Engineer: The target is a bacterial NIL domain-containing protein: MTSARFHLTFPEHLISEPVIHRVGSEFGLVTNIRRANIEERYAWVILEMDGPEEAIARAVEWLASQGVQVDRIEG

The starting antibody Fv, with heavy (HC) and light (LC) chains each numbered sequentially, is: VH: QVQLVQSGAEVKKPGASVKVSCKASGYTDKFYSMHWVRQAPGQGLEWMGRIIEYLDLIKYAPRLQDRVTMTRDTSTSTVYMELSSLRSEDTAVYYCARYDYIEDDDLVVWGQGTTVTVSS VL: DVVMTQSPLSLPVTLGQPASISCKSSQSLVSSNGDNYLNWFQQRPGQSPRRLIYKGSNRDSGVPDRFSGSGSGTDFTLKISRVEAEDVGVYYCMQTMYDPYTFGQGTRLEIK

Backbone model:
């Protein structure tokens, strides 16, 4: 079990999509939104992910593959 | 194809330190972790810790955390494991192993092993 | 630490016969999405370990289909449907859900 924080920057086409819910449900992670700024054409989220390290790794890879910019934040 | 090549065998006296290198080649993806595992003669495998590249984090097994240091040099794709205050029970083969998380299948590659002998 | 207990520790098998290795964990290794954080490794004499199975039941690339993994939560099994001479070695289960990662004691498979 590991906890890590990420700054996620969403491309415009994903702003209306339930991306954070999919991270939790598809990878078996507990997600906590620490901060967010959601505007019509611009969104970022500071997301904490809690779970097995392999699950966090796959979720980060999946987010990157969808076009989300993923930046790790020191704890 | 990722290949992991480790530094050569070492003979050390009790109280010394050893630093083992593990160089990756043939793959440059950022979503991986590098692990160190050791195996004493005739015994099982012991996980020592990992470097989580994409999280910029290093985790050590609690039993070894006071004596082990893991570092990396991203410019040379090399990871190092240093074990200090060596004892005879640290005599083992030390392996690095890489877990990649990018492909449809996880990829796990092991180095060839580095024999460290601690004798007085 | 999560304790991983393998049985048997020594497994003599006749060529062509099935083999089965049990691995039990002191804590559940299944997550809410159903993934099991349990791997199986093979170590042939004089070689580095090789992963056979990940997430309890998925074969790694290049692993023969005579190897299969099953189980969930705390109880896991590695099966070899027909043992071949090249299968001689020590088999380890490993959990990757909790730090520190821990291995079972190993099961030595031999041809009798």
């Amino acid at each position: 079990m590991t906890s890590a924080r990420f700054h996620l920057t969403f491309p415009e086409h994903l702003i209306s999509e339930p991306v954070i819910h999919r991270v939790g449900s598809e990878f078996g992670l507990v997600t906590n939104i620490r901060r967010a700024n959601i505007e019509e054409r611009y969104a970022w989220v500071i997301l904490e992910m809690d779970g097995p390290e392999e699950a966090i790794a796959r979720a980060v890879e999946w987010l990157a593959s969808q076009g989300v910019q993923v930046d790790r934040i020191e704890g | 194809q990722v290949q992991l090549v480790q530094s050569g065998a070492e003979v050390k006296k009790p109280g010394a330190s050893v630093k083992v290198s593990c160089k990756a080649s043939g793959y440059t993806d950022k979503f991986y972790s590098m692990h160190w595992v050791r195996q004493a003669p005739g015994q099982g495998l012991e996980w020592m810790g990992r470097i989580i590249e994409y999280l910029d984090l290093i985790k050590y097994a609690p039993r070894l955390q006071d004596r082990v240091t893991m570092t990396r040099d991203t410019s040379t794709s090399t990871v190092y494991m240093e074990l200090s205050s060596l004892r005879s029970e640290d005599t083992a083969v030390y392996y690095c192993a890489r877990y990649d998380y990018i492909e449809d299948d996880d990829l796990v590659v092991w180095g060839q092993g580095t024999t460290v002998t601690v004798s007085s | 630490d999560v304790v991983m207990t393998q049985s048997p520790l020594s497994l003599p098998v006749t060529l062509g016969q099935p083999a089965s290795i049990s691995c039990k964990s002191s804590q559940s290794l299944v997550s809410s999405n159903g993934d099991n954080y349990l791997n199986w490794f093979q170590q042939r004499p004089g070689q580095s370990p090789r992963r056979l199975i990940y997430k309890g039941s998925n074969r790694d690339s290049g692993v023969p289909d005579r190897f299969s993994g099953s189980g969930s939560g705390t109880d896991f099994t590695l099966k070899i449907s027909r043992v071949e001479a090249e299968d001689v070695g020590v088999y380890y289960c490993m959990q990757t859900m909790y730090d520190p990662y821990t291995f079972g004691q190993g099961t030595r498979l031999e041809i009798k």

Analyst: All structures and binding outcomes here are computed predictions, not measurements.

Engineer: HC Ser33 grazes target Glu53, while LC Asn33 hydrogen-bonds to the target's Glu26 backbone and rests against Phe27 and Gly28. What do HC Ser33 to His and LC Asn33 to Phe do to the strength of the complex?

Analyst: They are predicted to weaken it greatly. No reliable pose emerges, so I can only infer that the rings crowd the interface or the lost hydrogen bond matters.

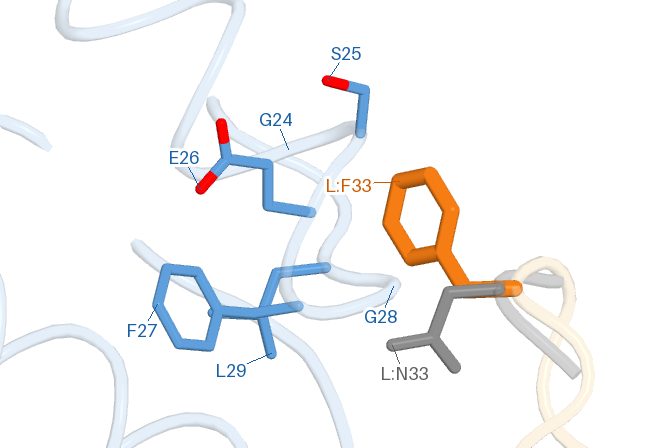
LC Asn33 to Phe on the earlier pose, with the old side chain gray, the new orange, and target Glu26, Phe27 and Gly28 blue. The close-ups each come from a single predicted structure, whose polar contacts are dashed; the text counts only contacts that most of the models share.

Engineer: HC Arg50 lies against target Glu53, and LC Ser31 and Ser32 skim target Gly28. Would HC Arg50 to Glu, LC Ser31 to Thr and LC Ser32 to Met make a weaker binder?

Analyst: Not weaker, just about equivalent in the prediction, so the start remains the working design. HC Glu50 puts an acid beside target Glu53, perhaps offset by LC Thr31 meeting target Pro52 and HC Lys59 hydrogen-bonding to target Thr2. LC Met32 makes no lasting contact.

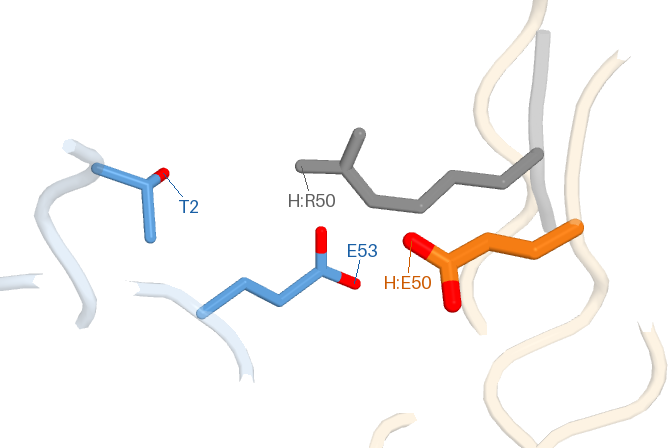
HC Arg50 to Glu, with target Thr2 and Glu53.

Engineer: HC Leu57 leans on target Arg72. With HC Leu57 to Asp, plus LC Ser31 to Trp beside target Gly28, what happens to binding?

Analyst: Predicted binding increases greatly, and this becomes the working design. HC Asp57, in CDR-H2, forms a salt bridge with target Arg72. LC Trp31, in CDR-L1, covers target Met1, Asp50, Gly51 and Pro52 and hydrogen-bonds to the Gly28 backbone. The pose shifts, giving HC Ser33 a hydrogen bond to target Glu61 while HC Tyr54 loses one to target Glu53. Charge pairing and the broad ring probably both help.

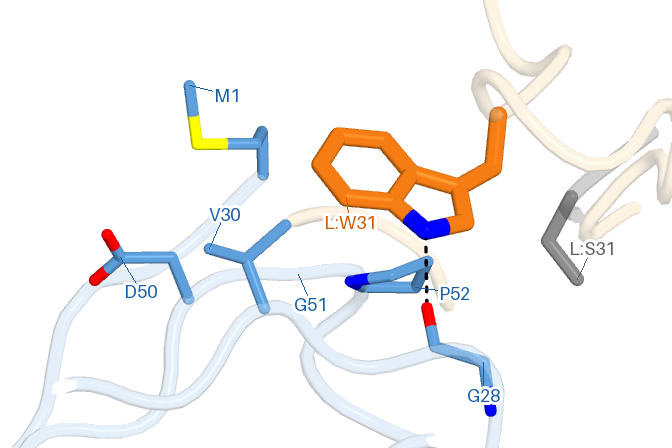
LC Ser31 to Trp, with target Met1, Gly28, Asp50, Gly51 and Pro52.

Engineer: HC Leu55 touches target Ala64 and Val70, HC Lys59 sits near the similarly charged target Arg72, and HC Tyr99 brushes target Glu61. Do HC Leu55 to Val, Lys59 to Arg and Tyr99 to Trp weaken binding?

Analyst: No, they strengthen it in the model, and all carry forward. HC Val55 nestles against target Val60 and Val70. HC Arg59 lies against target Arg72 and pairs with Glu74, while HC Trp99 still only brushes target Glu61. Hydrophobic fit or the new salt bridge could be responsible.

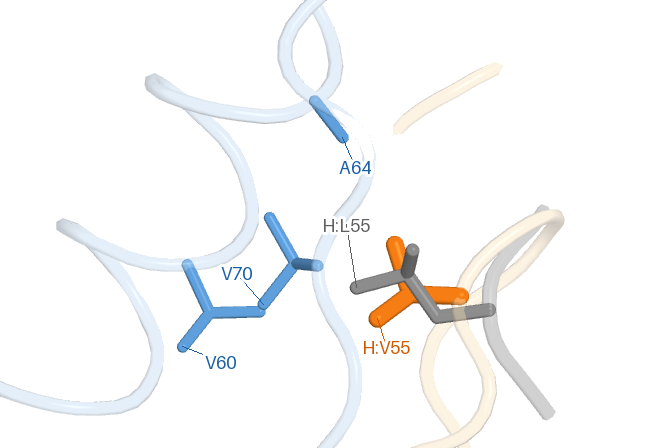
HC Leu55 to Val, with target Val60, Ala64 and Val70.

Engineer: HC Arg59 has that bridge, HC Glu103 has no regular partner, and LC Asp99 presses against target Glu53. Is it true that HC Arg59 to Lys, HC Glu103 to Gly and LC Asp99 to Ser leave binding unaffected?

Analyst: No, binding is expected to rise, making this the working design. HC Lys59 now pairs with target Glu53 and hydrogen-bonds to the target's Gly75 backbone. LC Ser99 touches the same glutamate without a negative charge. Relieved repulsion is plausible, though no swap is tested alone.

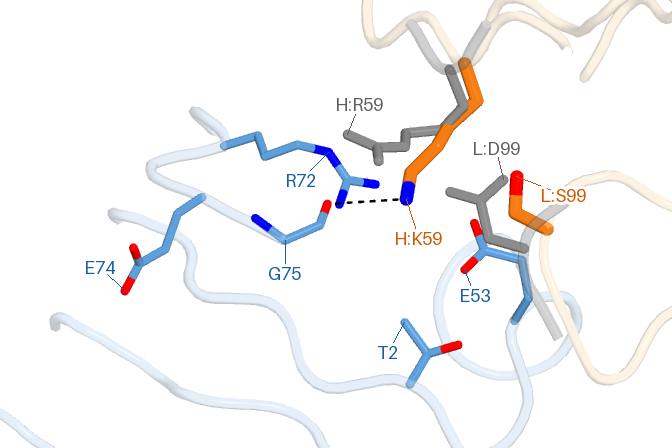
HC Arg59 to Lys and LC Asp99 to Ser, with target Glu53, Arg72, Glu74 and Gly75.

Engineer: LC Tyr37 lies across target Pro52, Glu54 and Ala55, and LC Ser99 meets target Glu53. What do LC Tyr37 to Leu and Ser99 to Ile do to the complex?

Analyst: They weaken it sharply in the prediction, which offers no dependable pose. Leucine may be unable to replace the flat ring's packing.

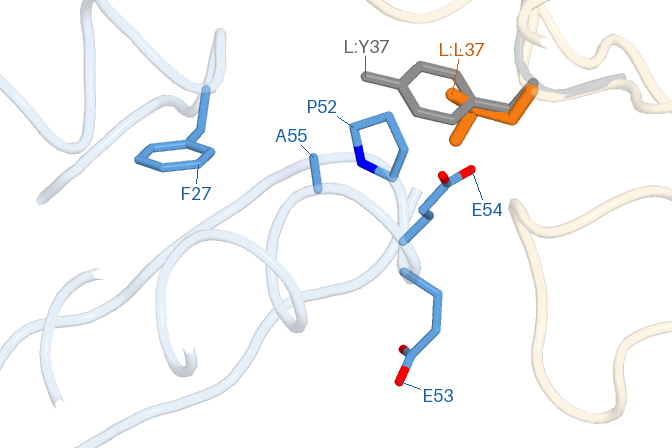
LC Tyr37 to Leu on the earlier pose, with target Pro52, Glu54 and Ala55.

Engineer: LC Trp31 contacts target Met1, Gly28 and Gly51, and shares target Pro52 with LC Tyr37. Would LC Trp31 to Asn and Tyr37 to Trp make a weaker binder?

Analyst: Yes, a far weaker one is predicted, with its placement uncertain. Asparagine probably covers too little surface, and the larger ring may not fit where tyrosine does.

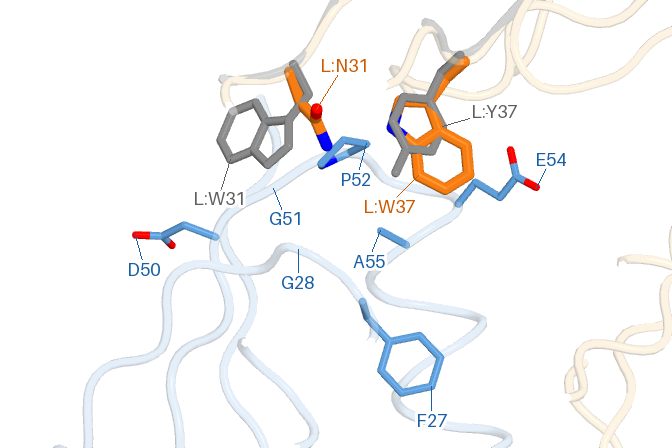
LC Trp31 to Asn and Tyr37 to Trp on the earlier pose, with target Gly28, Pro52 and Glu54.

Engineer: HC Asp57 pairs with target Arg72, while HC Ile102 and LC Ser32 lack stable contacts. What happens with HC Asp57 to Leu, HC Ile102 to Tyr and LC Ser32 to Asn?

Analyst: Computed binding decreases steeply. HC Leu57 touches target Val60 and Arg72, HC Tyr102 stays unengaged, and LC Asn32 grazes target Val30. Losing the salt bridge is the likeliest cause, although HC Lys59 also loses its bond to target Gly75.

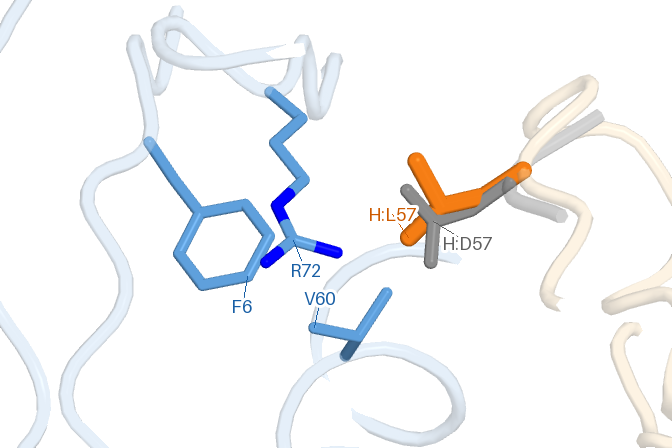
HC Asp57 to Leu, with target Phe6, Val60 and Arg72.

Engineer: On the target's helix, HC Ile52 meets Ala57, Val60 and Glu61, and HC Tyr101 spans Glu54, Ala57, Arg58 and Glu61. Do HC Ile52 to Leu, Tyr101 to Pro and, at the unengaged neighbor, Ile102 to Leu weaken binding?

Analyst: Yes, severely, as modelled. HC Leu52 scarcely reaches its partners and HC Pro101 keeps only target Arg58 and Glu61, though HC Leu102 finds target Trp62. HC Ser33 loses its hydrogen bonds to target Glu61, which bonds to the CDR-H2 backbone instead, and HC Asp106 loses its bridge to target Arg58. Proline may reshape CDR-H3 as well as removing a broad ring.

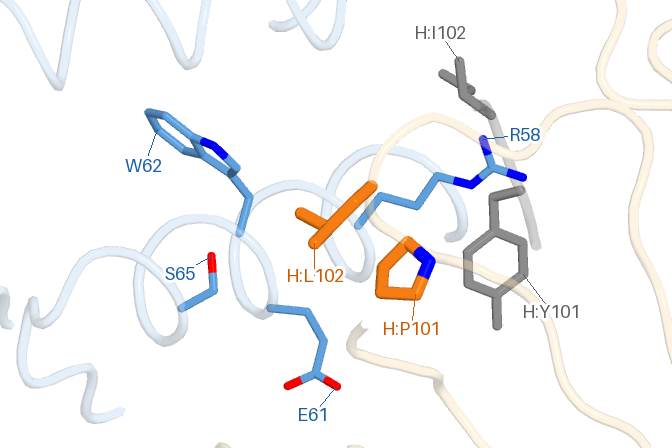
HC Tyr101 to Pro and Ile102 to Leu, the old binder overlaid on the new pose, with target Arg58, Glu61 and Trp62.

Engineer: HC Phe31 rests on target Ala64 and Ser65, LC Asn33 now skims target Gly28, and LC Tyr98 touches target Met1 and hydrogen-bonds to its backbone. Would HC Phe31 to Ala, LC Asn33 to Met and LC Tyr98 to Leu leave binding unaffected?

Analyst: No, predicted binding drops a long way. The pose shifts, with HC Ala31 meeting target Glu61 and LC Met33 just reaching target Ser25 and Gly28. LC Leu98 keeps target Met1 but loses the hydrogen bond. The two rings may help hold the binder's orientation.

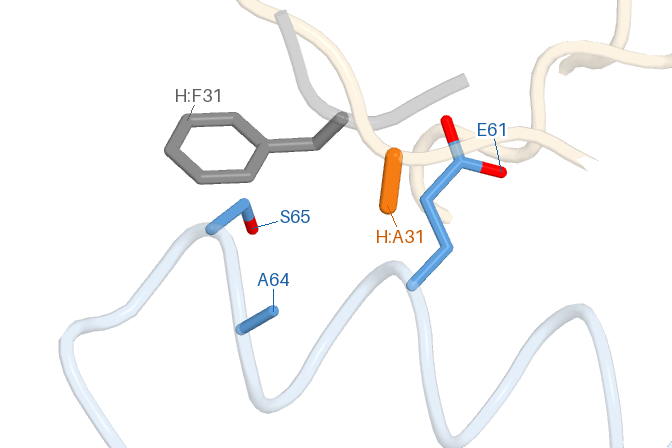
HC Phe31 to Ala, with target Glu61, Ala64 and Ser65.

Engineer: HC Ile52 sits on target Ala57, Val60 and Glu61, while HC Gly103 has no consistent contact. What do HC Ile52 to Val and Gly103 to Asp do to the complex?

Analyst: They are expected to weaken it greatly. HC Val52 retains only target Glu61, and HC Asp103 finds no partner. The shorter side chain probably underfills the site, though the added acid could also hurt.

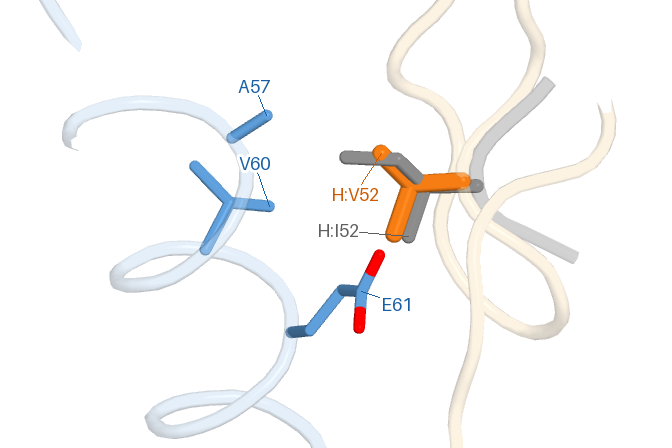
HC Ile52 to Val, with target Ala57, Val60 and Glu61.

Engineer: HC Asp106 pairs with target Arg58, LC Tyr98 holds target Met1, and LC Ser99 touches target Glu53. Would HC Asp106 to Trp, LC Tyr98 to Val and LC Ser99 to Glu make a weaker binder?

Analyst: Yes, much weaker in the model. HC Trp106 trades the salt bridge for packing against target Glu54, LC Val98 loses the hydrogen bond, and LC Glu99 puts an acid against target Glu53, which loses its bridge to HC Arg50. These costs probably add up.

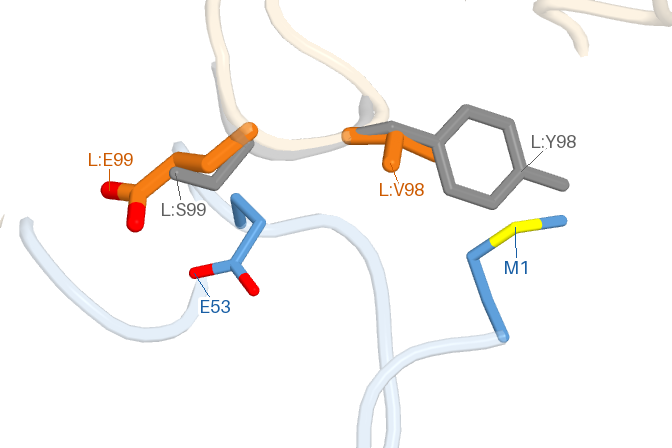
LC Tyr98 to Val and Ser99 to Glu, with target Met1 and Glu53.

Engineer: HC Lys59 bonds to target Glu53 and Gly75. LC Tyr37 and Met97 both touch target Pro52, and the methionine's backbone bonds to that of target Glu53. What happens with HC Lys59 to Leu, LC Tyr37 to Ile and LC Met97 to Tyr?

Analyst: Predicted binding decreases sharply. LC Tyr97 keeps the old contacts and adds target Met1, but HC Leu59 merely touches target Glu53, and LC Ile37 loses target Ala55. The missing polar bonds and reduced packing likely outweigh the addition.

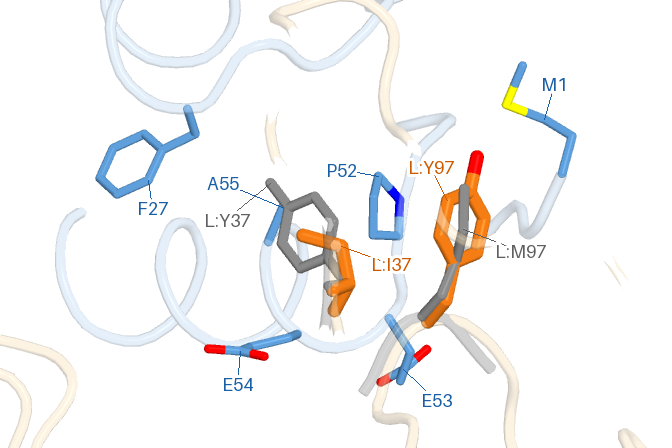
LC Met97 to Tyr and Tyr37 to Ile, with target Met1, Pro52, Glu53 and Ala55.

Engineer: HC Ser33 hydrogen-bonds to target Glu61 through both backbone and side chain, and LC Tyr101 rests on target Glu53. Do HC Ser33 to Asp and LC Tyr101 to Trp weaken binding?

Analyst: Yes, they are predicted to. HC Asp33 keeps the backbone bond but replaces a hydroxyl donor with a negative charge, which probably repels target Glu61. LC Trp101 moves onto target Glu54 and may contribute too.

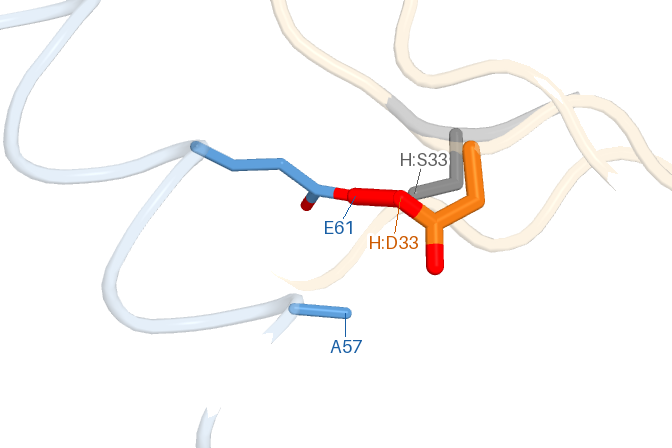
HC Ser33 to Asp, with target Ala57 and Glu61.

Engineer: HC Tyr32 grazes target Glu61, while LC Tyr37 and Tyr101 together cover target Pro52 through Ala55. Is it true that HC Tyr32 to Trp, LC Tyr37 to Gly and LC Tyr101 to Leu leave binding unaffected?

Analyst: No, computed binding drops steeply, with no trustworthy pose to explain why. Glycine presumably leaves a gap, and every candidate replacing LC Tyr37 fares far worse, though always alongside other swaps.

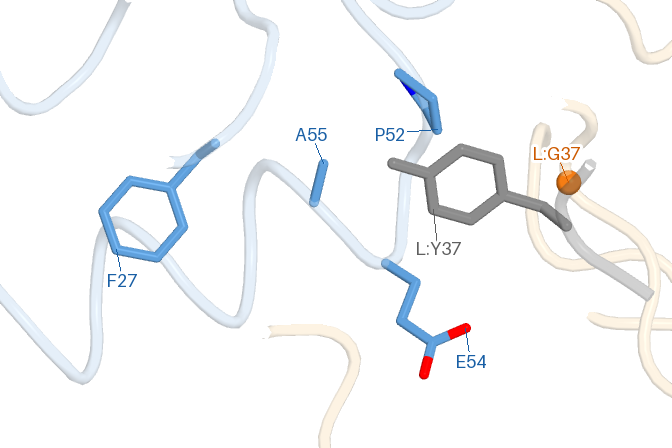
LC Tyr37 to Gly on the earlier pose, with target Phe27, Pro52, Glu54 and Ala55.

Engineer: Which design is best overall?

Analyst: The working design from the fifth candidate, predicted to bind far better than the start, with a confidently modelled interface. It carries HC Leu55 to Val, Leu57 to Asp, Tyr99 to Trp and Glu103 to Gly, plus LC Ser31 to Trp and Asp99 to Ser: VH: QVQLVQSGAEVKKPGASVKVSCKASGYTDKFYSMHWVRQAPGQGLEWMGRIIEYVDDIKYAPRLQDRVTMTRDTSTSTVYMELSSLRSEDTAVYYCARWDYIGDDDLVVWGQGTTVTVSS VL: DVVMTQSPLSLPVTLGQPASISCKSSQSLVWSNGDNYLNWFQQRPGQSPRRLIYKGSNRDSGVPDRFSGSGSGTDFTLKISRVEAEDVGVYYCMQTMYSPYTFGQGTRLEIK

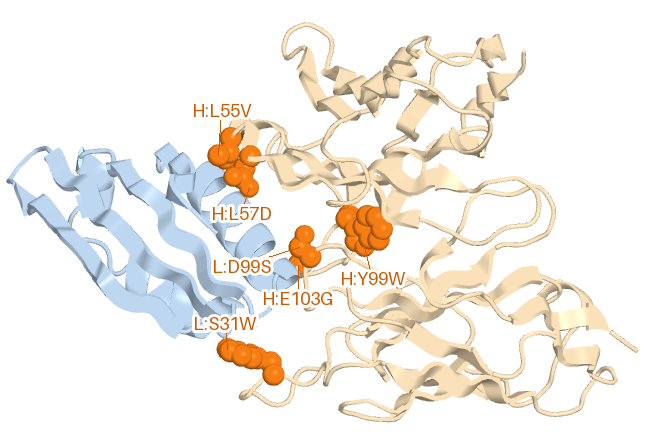
The whole final complex, target pale blue and binder pale orange, with side chains that differ from the start as orange spheres.

Engineer: What does this target want from a binder?

Analyst: The swaps come in groups, so individual roles are inferred. The predictions favor aromatic cover over target Met1 and Pro52 from LC Trp31, Tyr37 and Tyr98. Along the target's helix they favor the rings of HC Phe31 and Tyr101, the branched HC Ile52, and a small hydrogen-bond donor, HC Ser33, facing target Glu61. They also favor matched charges: HC Asp57 with target Arg72, HC Asp106 with target Arg58, and HC Arg50 and Lys59 with target Glu53. They disfavor shrinking those rings, trading salt bridges for hydrophobic contact and, in this pose, placing acids beside target Glu53 or Glu61.